Side-chain swaps in a minibinder against a bacterial periplasmic heavy metal sensor

A tyrosine near the C-terminus of the target, a bacterial periplasmic heavy metal sensor, offered a binder both an aromatic ring to lean on and a hydroxyl for hydrogen bonding. It shared the site with nonpolar side chains, several arginines and glycine-containing loops.

The target sequence: MGRHGHHPEREQFEGRGGFGVRRPLRFLANELGLDEKQVAAFARLLDDLKIERAQAEVDDRRAMADYADSLAGAEFDAARATGAGDRRVRSATQLRDALVRYLGQIHALLSPEQRERLAYLIRAGVLAV

The starting minibinder, 63 residues long: HPLTKAEVAAQLEQLRADVDFSALSDESRADFNSGYNSVKNFLRVGDVALAQRLLEFMFEDFQ

Folding the sequences together gives this model.
């Protein structure tokens, strides 16, 4: 069950985003030693991932509304509940595919030393993917 | 000047107390929360130097 809350005060939900979390690019550039070309490419990739995560958040809200509607009537609306679940599965699949693409582009962009450092930052939790 | 784990944690909580969240955009609030959680994670895994460096960036961004 995670912590509850509608807005960013719910730490686990707000802090769980990986590269699409609104982590300051300036910090990453410093820790990885990114040059200007790498910074520009990284910024674009992070912005693209942020868009994908925002769409997933919209999809989740729609799914929650559908779950609520499936329960509100005199009879359980199983088709609506199934559709809500299917939406969540599609959204998760789209995020997974996008993240794999972005990780591949980041790998190609970085030197071996930068890759090792980024991997450490991810394991330490700075970028919860 | 290297800080201890306890000093980093205390300064993080002081920063949180000093920030006027109602004045921040949604994006800035999300960025703060993400940084706050990351500092806590770095402290949890024992990388106090990394935690301190991120905290210093947060002071620059949120003061």
């Amino acid at each position: 069950m995670g912590r509850h809350g509608h807005h960013p005060e719910r730490e686990q939900f707000e802090g769980r985003g990986g590269f699409g979390v609104r982590r300051p690019l300036r910090f990453l550039a410093n820790e990885l030693g990114l040059d200007e070309k790498q910074v520009a490419a990284f910024a674009r990739l992070l912005d693209d991932l942020k868009i994908e995560r925002a769409q997933a958040e919209v999809d989740d809200r729609r799914a929650m509304a559908d779950y609520a509607d499936s329960l509100a009537g005199a009879e359980f609306d199983a088709a609506r509940a199934t559709g809500a679940g299917d939406r969540r599965v599609r959204s998760a699949t789209q995020l997974r595919d996008a993240l794999v693409r972005y990780l591949g582009q980041i790998h190609a962009l970085l030197s071996p030393e930068q890759r090792e450092r980024l991997a450490y930052l991810i394991r330490a939790g700075v970028l919860a993917v | 000047h290297p800080l201890t784990k306890a000093e980093v944690a205390a300064q993080l909580e002081q920063l949180r107390a000093d920030v006027d969240f109602s004045a921040l955009s949604d994006e800035s609030r999300a960025d703060f929360n993400s940084g706050y959680n990351s500092v806590k994670n770095f402290l949890r895994v024992g990388d106090v130097a990394l935690a301190q460096r991120l905290l210093e960036f947060m002071f620059e961004d949120f003061q």

All structures and changes in binding described here were computed, and none was measured at the bench.

In the starting model, the binder's second helix lay against target Ala124 and Val126, and the following loop reached the tyrosine, Tyr120. Its third helix covered target Phe27 and paired charges with target Arg26 and Glu31. Each round altered the parent sequence, meaning the best design up to that point. Swapped residues always belong to the binder, and the partners they touch belong to the target.

Round 1. Val45Met changed a second-helix residue that grazed Ala124, and Leu50Thr changed a third-helix residue resting on Glu31 and Leu121. The pair was predicted to be helpful and entered the parent sequence. Met45 lay against Tyr120 and Ala124, while Thr50 hydrogen-bonded to Arg117. As the binder resettled, its Asn41 bonded to the Ala124 backbone and its Phe42 reached Tyr120. Longer reach at one position and a polar group among charges at the other may both have contributed.

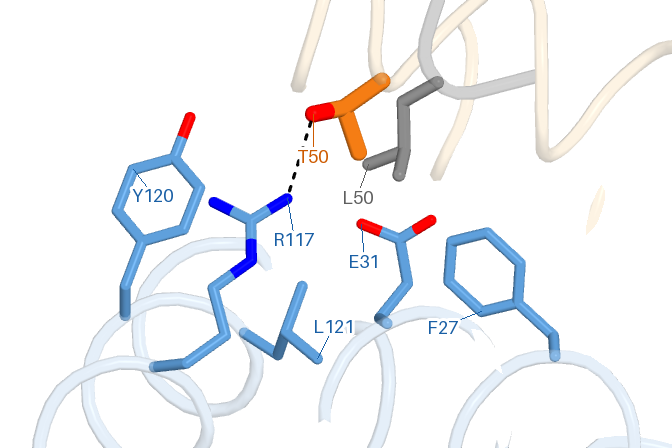
Leu50Thr, with the old side chain in gray, the new one in orange, and target residues including Glu31, Arg117 and Leu121 in blue. In every panel, a dashed line is a polar contact in that particular model; some don't hold up in repeat predictions, and the text doesn't count them.

Round 2. Ser25Glu, Leu54Gly, Glu60Met and Asp61Pro came together. Ser25 had brushed His7, Leu54 had covered Phe27, and both acids had formed salt bridges with Arg26, with Asp61 also bonding to His4 backbone to backbone. The set was predicted to be harmful and was dropped. Glu25 found no lasting partner, Gly54 and Pro61 kept only faint contacts, and Met60 touched Arg26 without balancing its charge. Lost salt bridges, lost packing and two poor helix formers were all plausible causes.

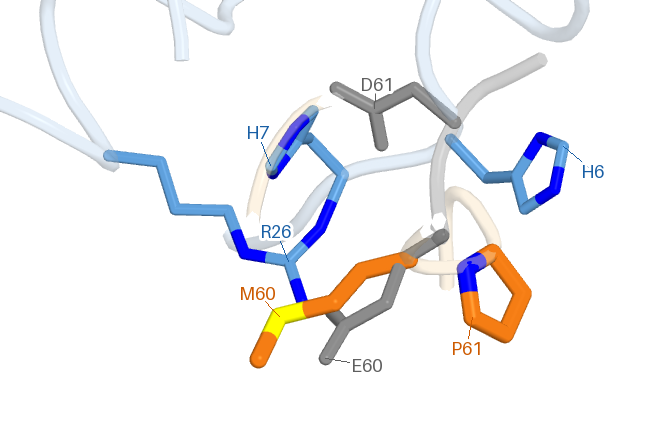
Asp61Pro and Glu60Met near target His6, His7 and Arg26, with the old binder overlaid on the new pose.

Round 3. Asp26Glu lengthened a second-helix acid that had no consistent partner. Predicted to be harmless but no improvement, it was not kept. Glu26 also stayed clear of the target, which probably explained why the extra methylene made little difference.

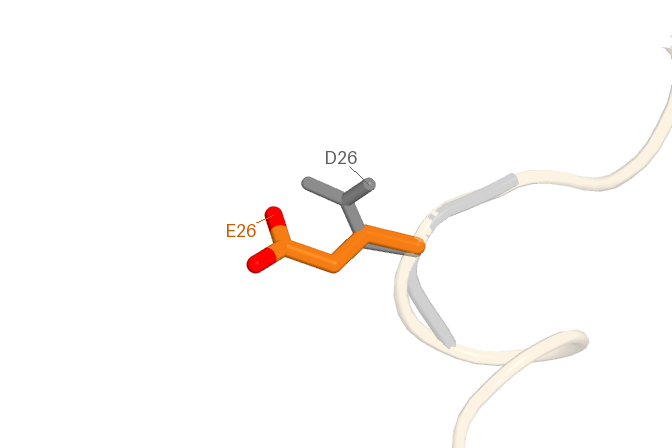
Asp26Glu, with the old binder overlaid on the new pose and no target residue near enough to draw.

Round 4. Asp61Ala removed a third-helix acid that had paired with Arg26 and made a backbone bond to His4. This swap was predicted to be harmful, so the parent sequence stood. Ala61 only skimmed Arg23, and binder Asp31, Met45 and Phe57 lost their packing against Arg23, Ala124 and Asn30, respectively. Because the swap came alone, it suggested that an acid beside Arg26 helped seat the binder.

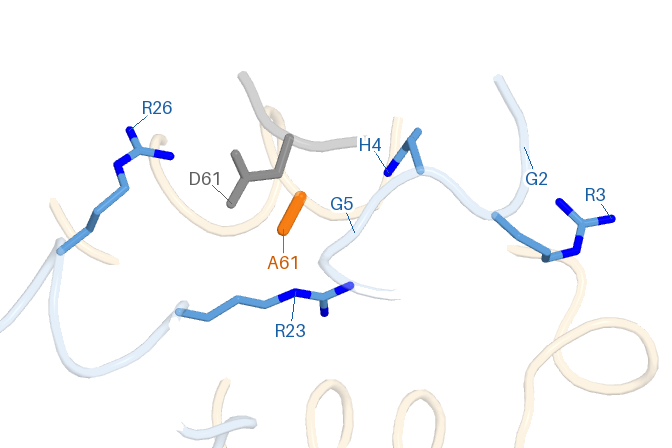
Asp61Ala among target residues including His4, Arg23 and Arg26.

Round 5. Asn37Gln altered a second-helix contact with Arg16, and Leu54Glu put a charge where leucine had met Phe27. Together they were predicted to be harmful and were discarded. Gln37 lost hold of the target, while Glu54 stayed on Phe27 and gained a salt bridge to Arg23. That bridge may not have repaid the cost of drawing a carboxylate out of water and onto a nonpolar ring.

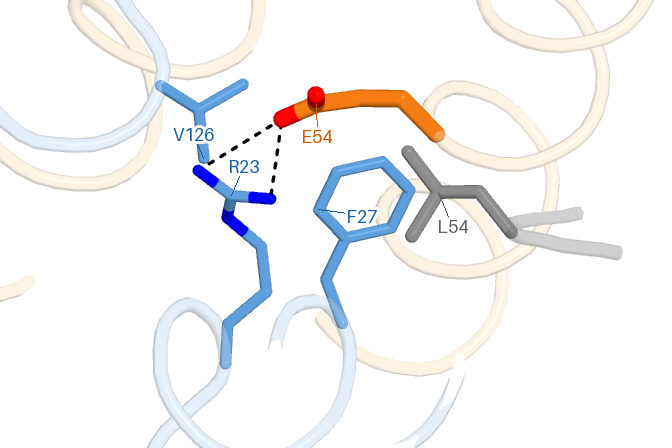
Leu54Glu beside target Arg23, Phe27 and Val126.

Round 6. Glu27Asp shortened an acid that touched Glu11, and Phe42Gln replaced a ring nestled among Tyr120, Leu121, Ala124 and Val126. These second-helix swaps were predicted to be harmful and were left behind. The binder adopted a different pose, with Asp27 against Arg22 and paired with Arg26, and Gln42 faintly touching Ile51 and Gln55. Losing a hydrophobic anchor at position 42 could explain the move, although neither swap was tested alone.

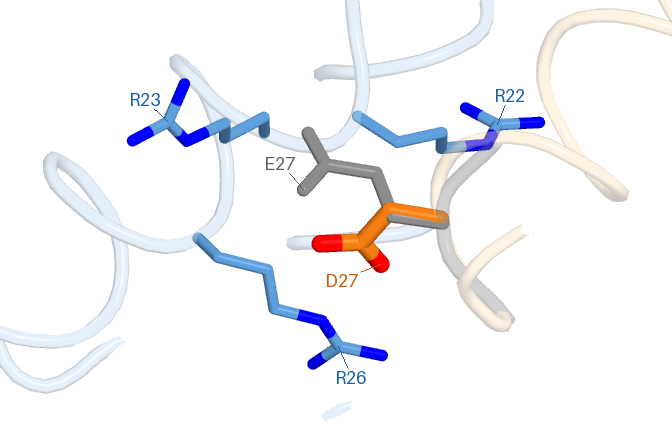
Glu27Asp near target Arg22, Arg23 and Arg26, with the old binder superimposed on the new pose.

Round 7. Ser28Asp added a charge to the second helix where serine had grazed Arg23. It was predicted to be harmless, with no clear gain, and the parent sequence stayed. Asp28 merely brushed Val21, so the position seemed too peripheral to matter much.

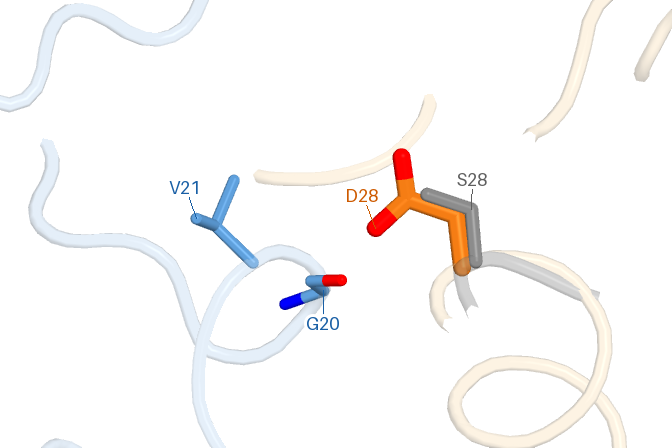
Ser28Asp near target Gly20 and Val21, with the old binder overlaid on the new pose.

Round 8. Ser38Ala took the hydroxyl off a second-helix residue in light contact with Gly125 and Val126. The swap was predicted to be helpful and was carried forward. Ala38 settled against Val126. A small nonpolar side chain probably suited the valine better than a hydroxyl did, and alanine also favors helices.

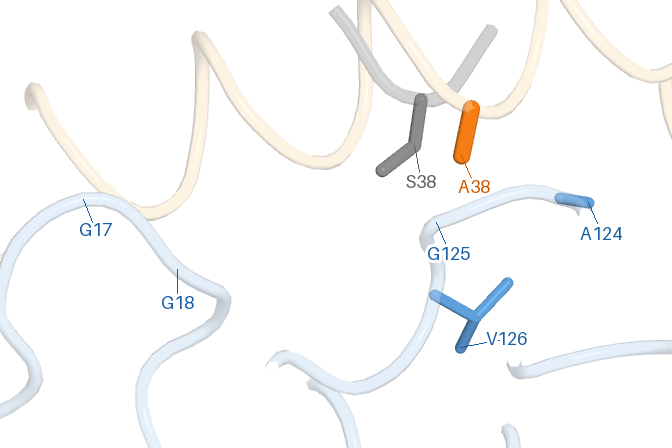
Ser38Ala with target residues including Ala124, Gly125 and Val126.

Round 9. Gly35Ala changed a second-helix residue with no regular partner, while Met45Val undid the methionine lying on Tyr120 and Ala124. The combination was predicted to be harmless, essentially a tie, and was not adopted. Ala35 stayed off the target, Val45 hardly reached Tyr120, and binder Glu27 picked up Gly20. Either Met45 contributed less than its contacts implied, or the other changes made up for its loss.

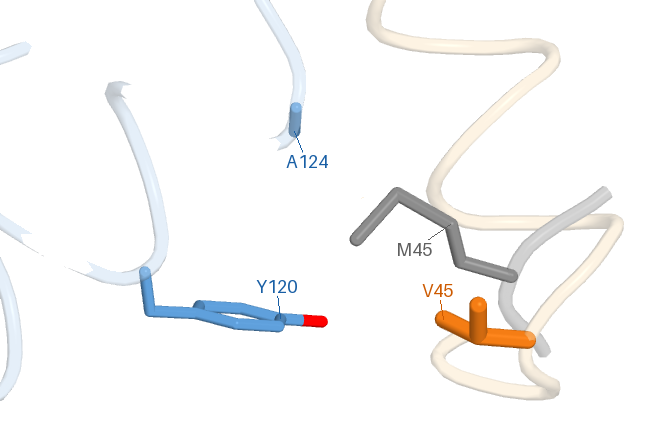
Met45Val beside target Tyr120 and Ala124.

Round 10. Ser28Asp, Ser34Gly, Ala38Gly and Met45Val all fell in the second helix. Ser28 had skimmed Arg23 and Ser34 had skimmed Gly125, while Ala38 had rested on Val126 and Met45 on Tyr120 and Ala124. The group was predicted to be harmful and was rejected. Asp28 formed a salt bridge with Arg22, but Gly34 and Val45 made only glancing contacts, and Gly38 lost Val126. The glycines, which can loosen a helix, were the likelier cause, since the other swaps had been tolerated earlier.

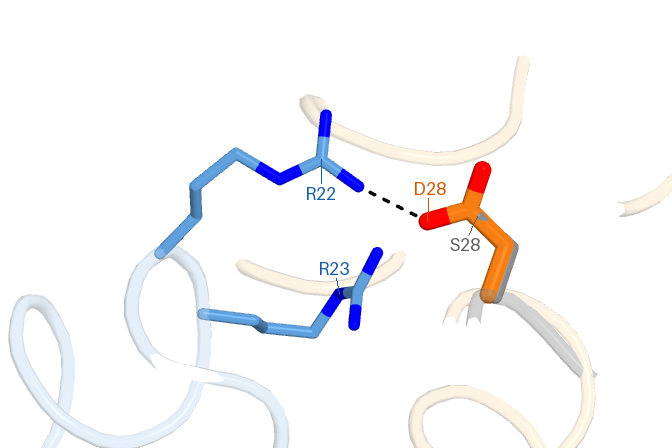
Ser28Asp near target Arg22 and Arg23, with the old binder superimposed on the new pose.

Round 11. Ser28Asp was combined with Asn33Asp, Ser34Gln and Phe42Leu along the same helix. The serines had lightly touched Arg23 and Gly125, Asn33 had no stable partner, and Phe42 had contacted Tyr120, Leu121, Ala124 and Val126. Predicted to be helpful, all four joined the parent sequence. Gln34 hydrogen-bonded to the Val126 backbone, Leu42 kept Tyr120 and Ala124 covered, Asp28 brushed Gly18 and Phe19, and Asp33 remained free. Glutamine's reach to the loop backbone was an attractive explanation, though the credit could not be divided.

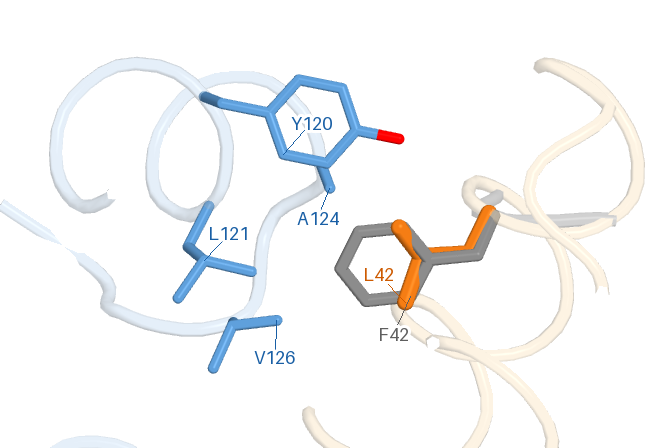
Phe42Leu with target Tyr120, Leu121, Ala124 and Val126.

Round 12. In the third helix, Leu54Phe enlarged the residue on Phe27, and Phe62Ile changed one with no lasting contact. The pair was predicted to be harmful and was set aside. Phe54 touched Val21, Phe27 and Val126, and Ile62 met Phe19. However, binder Glu27 lost a salt bridge to Lys50, and binder Asn41 and Phe57 no longer packed against Ala124 and Asn30. The larger ring may have nudged the binder out of its seat.

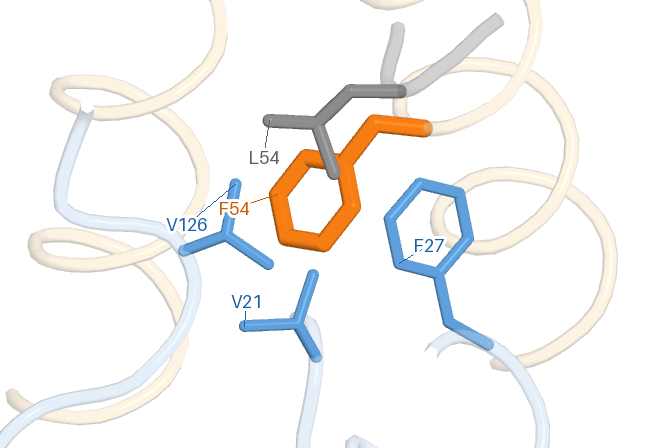
Leu54Phe with target Val21, Phe27 and Val126.

Round 13. Asp47Val replaced the loop residue that both leaned on Tyr120 and hydrogen-bonded to it. This single swap was predicted to be very harmful, and Asp47 stayed. Val47 made no persistent contact, and the bridge from binder Glu27 to Lys50 also disappeared. Valine's side chain cannot accept a hydrogen bond, so the likely lesson was that Tyr120 needed a polar partner here. Aspartate may also have helped shape the loop.

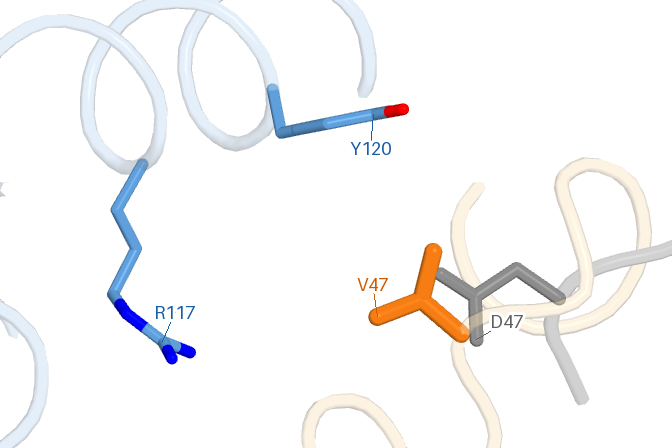
Asp47Val near target Arg117 and Tyr120.

Round 14. Leu54Asp put a short acid in place of the leucine on Phe27, and Phe62Asn made an unengaged position polar. The swaps were predicted to be strongly harmful and were not retained. Asp54 touched Phe27 and paired with Arg23, Asn62 grazed Arg16, and binder Leu42 gained Val126, but the contacts lost in round 12 were lost again. As with glutamate, a charge against Phe27 probably cost more than its salt bridge returned.

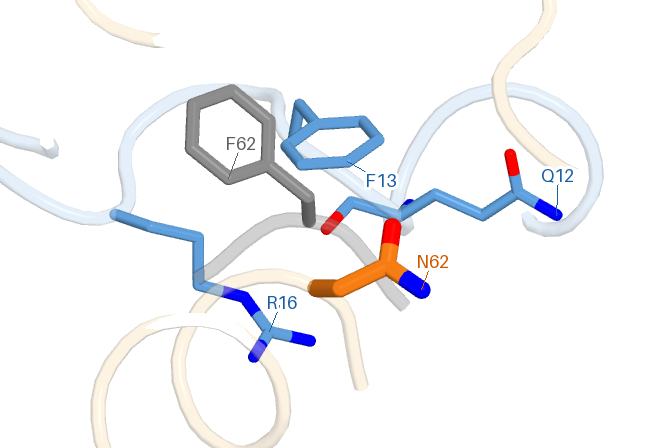
Phe62Asn near target Gln12, Phe13 and Arg16, with the old binder overlaid on the new pose.

Round 15. Gln34Tyr exchanged the amide bonded to the Val126 backbone for an aromatic side chain. It was predicted to be harmful, leaving the parent sequence unchanged. Tyr34 spread across the target loops from Gly17 to Phe19 and Gly125 to Ala128, bonding to the backbones of Gly125 and Ala128, while binder Asn41 lost its packing on Ala124. These richer contacts did not explain the result, though contacts with flexible loops may be worth little.

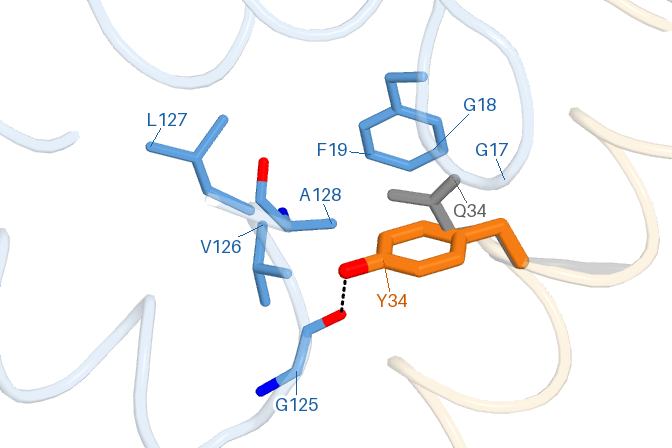
Gln34Tyr with target Gly17 to Phe19 and Gly125 to Ala128, the old binder superimposed on the new pose.

Round 16. Asp47Gly, Leu54Phe, Phe57Val and Asp61His were made at once. Asp47 had held Tyr120, Leu54 had covered Phe27, Phe57 had spanned Arg26, Phe27 and Asn30, and Asp61 had paired with Arg26. The set was predicted to be harmful and was dropped. Gly47 scarcely met Tyr120, while the other new residues all touched Phe19, with Phe54 and Val57 still on Phe27. The added loop contacts apparently did not replace the polar bonds to Tyr120 and Arg26.

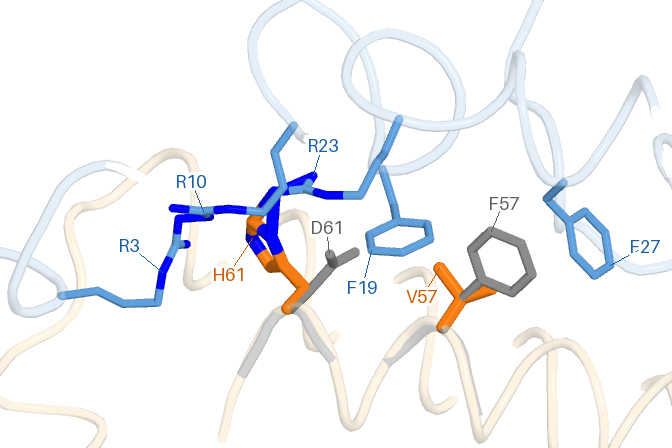
Asp61His and Phe57Val near target residues including Phe19, Arg23 and Phe27, with the old binder overlaid on the new pose.

Round 17. Asp28Leu, Thr50Glu, Glu60Trp and Phe62Trp were combined. Asp28 had brushed Gly18 and Phe19, Thr50 had bonded to Arg117, Glu60 had paired with Arg26, and Phe62 had been unengaged. The result was predicted to be very harmful, and none was kept. Leu28 and Trp62 lay on Arg22, and Trp60 on His7 and Arg26. Glu50 bridged to Arg117 but sat near the negative Glu31, and binder Gln34 lost its backbone bond, among other losses. Charge repulsion and the missing acid at position 60 were both plausible causes.

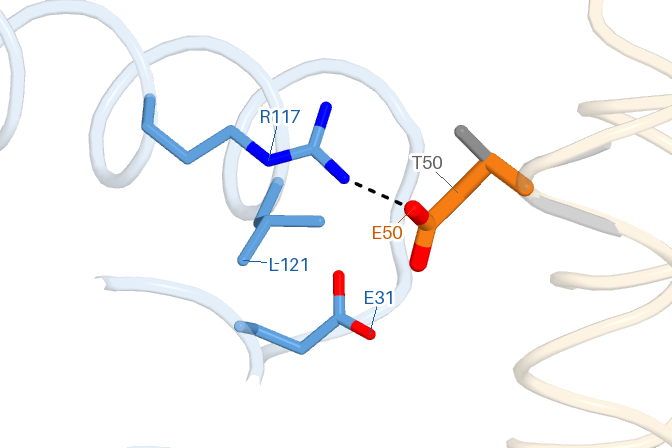
Thr50Glu with target Glu31, Arg117 and Leu121, the old binder superimposed on the new pose.

Round 18. Asp28Glu, Ala38Pro, Met45Ser and Phe62Asn came together. Asp28 had skimmed Gly18 and Phe19, Ala38 had met Val126, Met45 had covered Tyr120 and Ala124, and Phe62 had lacked a partner. Predicted to be severely harmful, the set was discarded. Pro38 touched Gly125 and Val126, the other new residues made only marginal contacts, and the losses of round 12 recurred. Proline may have distorted the second helix, although its effect was not isolated.

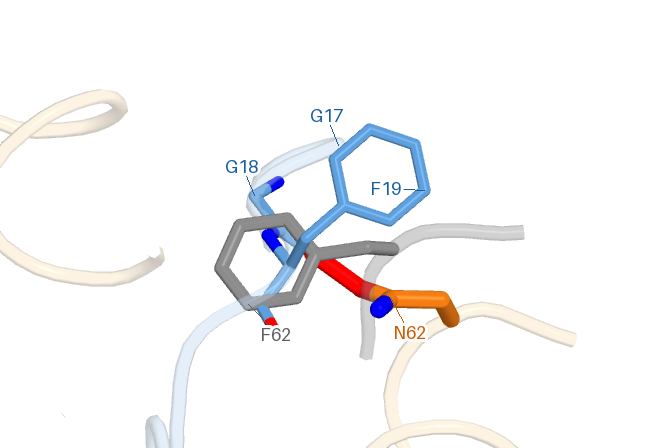
Phe62Asn near target Gly17, Gly18 and Phe19, with the old binder overlaid on the new pose.

The best design overall was the parent sequence established in round 11: HPLTKAEVAAQLEQLRADVDFSALSDEDRADFDQGYNAVKNLLRMGDVATAQRLLEFMFEDFQ

It carried Val45Met and Leu50Thr from round 1, Ser38Ala from round 8, and Ser28Asp, Asn33Asp, Ser34Gln and Phe42Leu from round 11. It was predicted to be far better than the starting design, and its interface was modelled with confidence.

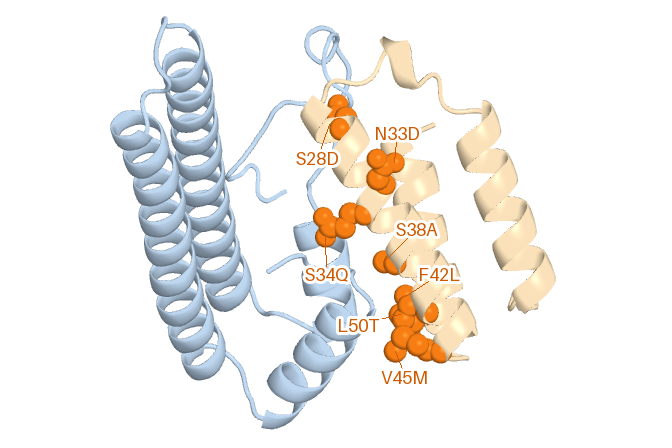
The whole final complex, with the target in pale blue, the binder in pale orange and the side chains that differ from the start as orange spheres.

Around target Tyr120, Ala124 and Val126, the predictions favored a hydrogen-bonding aspartate at binder position 47, alanine over serine at 38, and glutamine over tyrosine at 34, each supported by a single swap. Binder Asn41 bonded to the target backbone, and nonpolar side chains at 42 and 45 completed this patch, with weaker evidence that 45 had to be methionine.

Along the binder's third helix, the predictions favored leucine at 54 and phenylalanine at 57 over target Phe27, and acids at 60 and 61 facing target Arg26, although only 61 was tested alone. The best design also placed a neutral Thr50 by target Arg117, Arg53 by target Glu31 and, from its second helix, Glu27 by target Lys50. Designs fared worse in the predictions when they put glycine or proline into the contacting helices, an acid or a larger ring at 54, or a polar residue at 42. New contacts with the target's glycine-rich loop did not make up for giving up the polar bonds to Tyr120 and Arg26.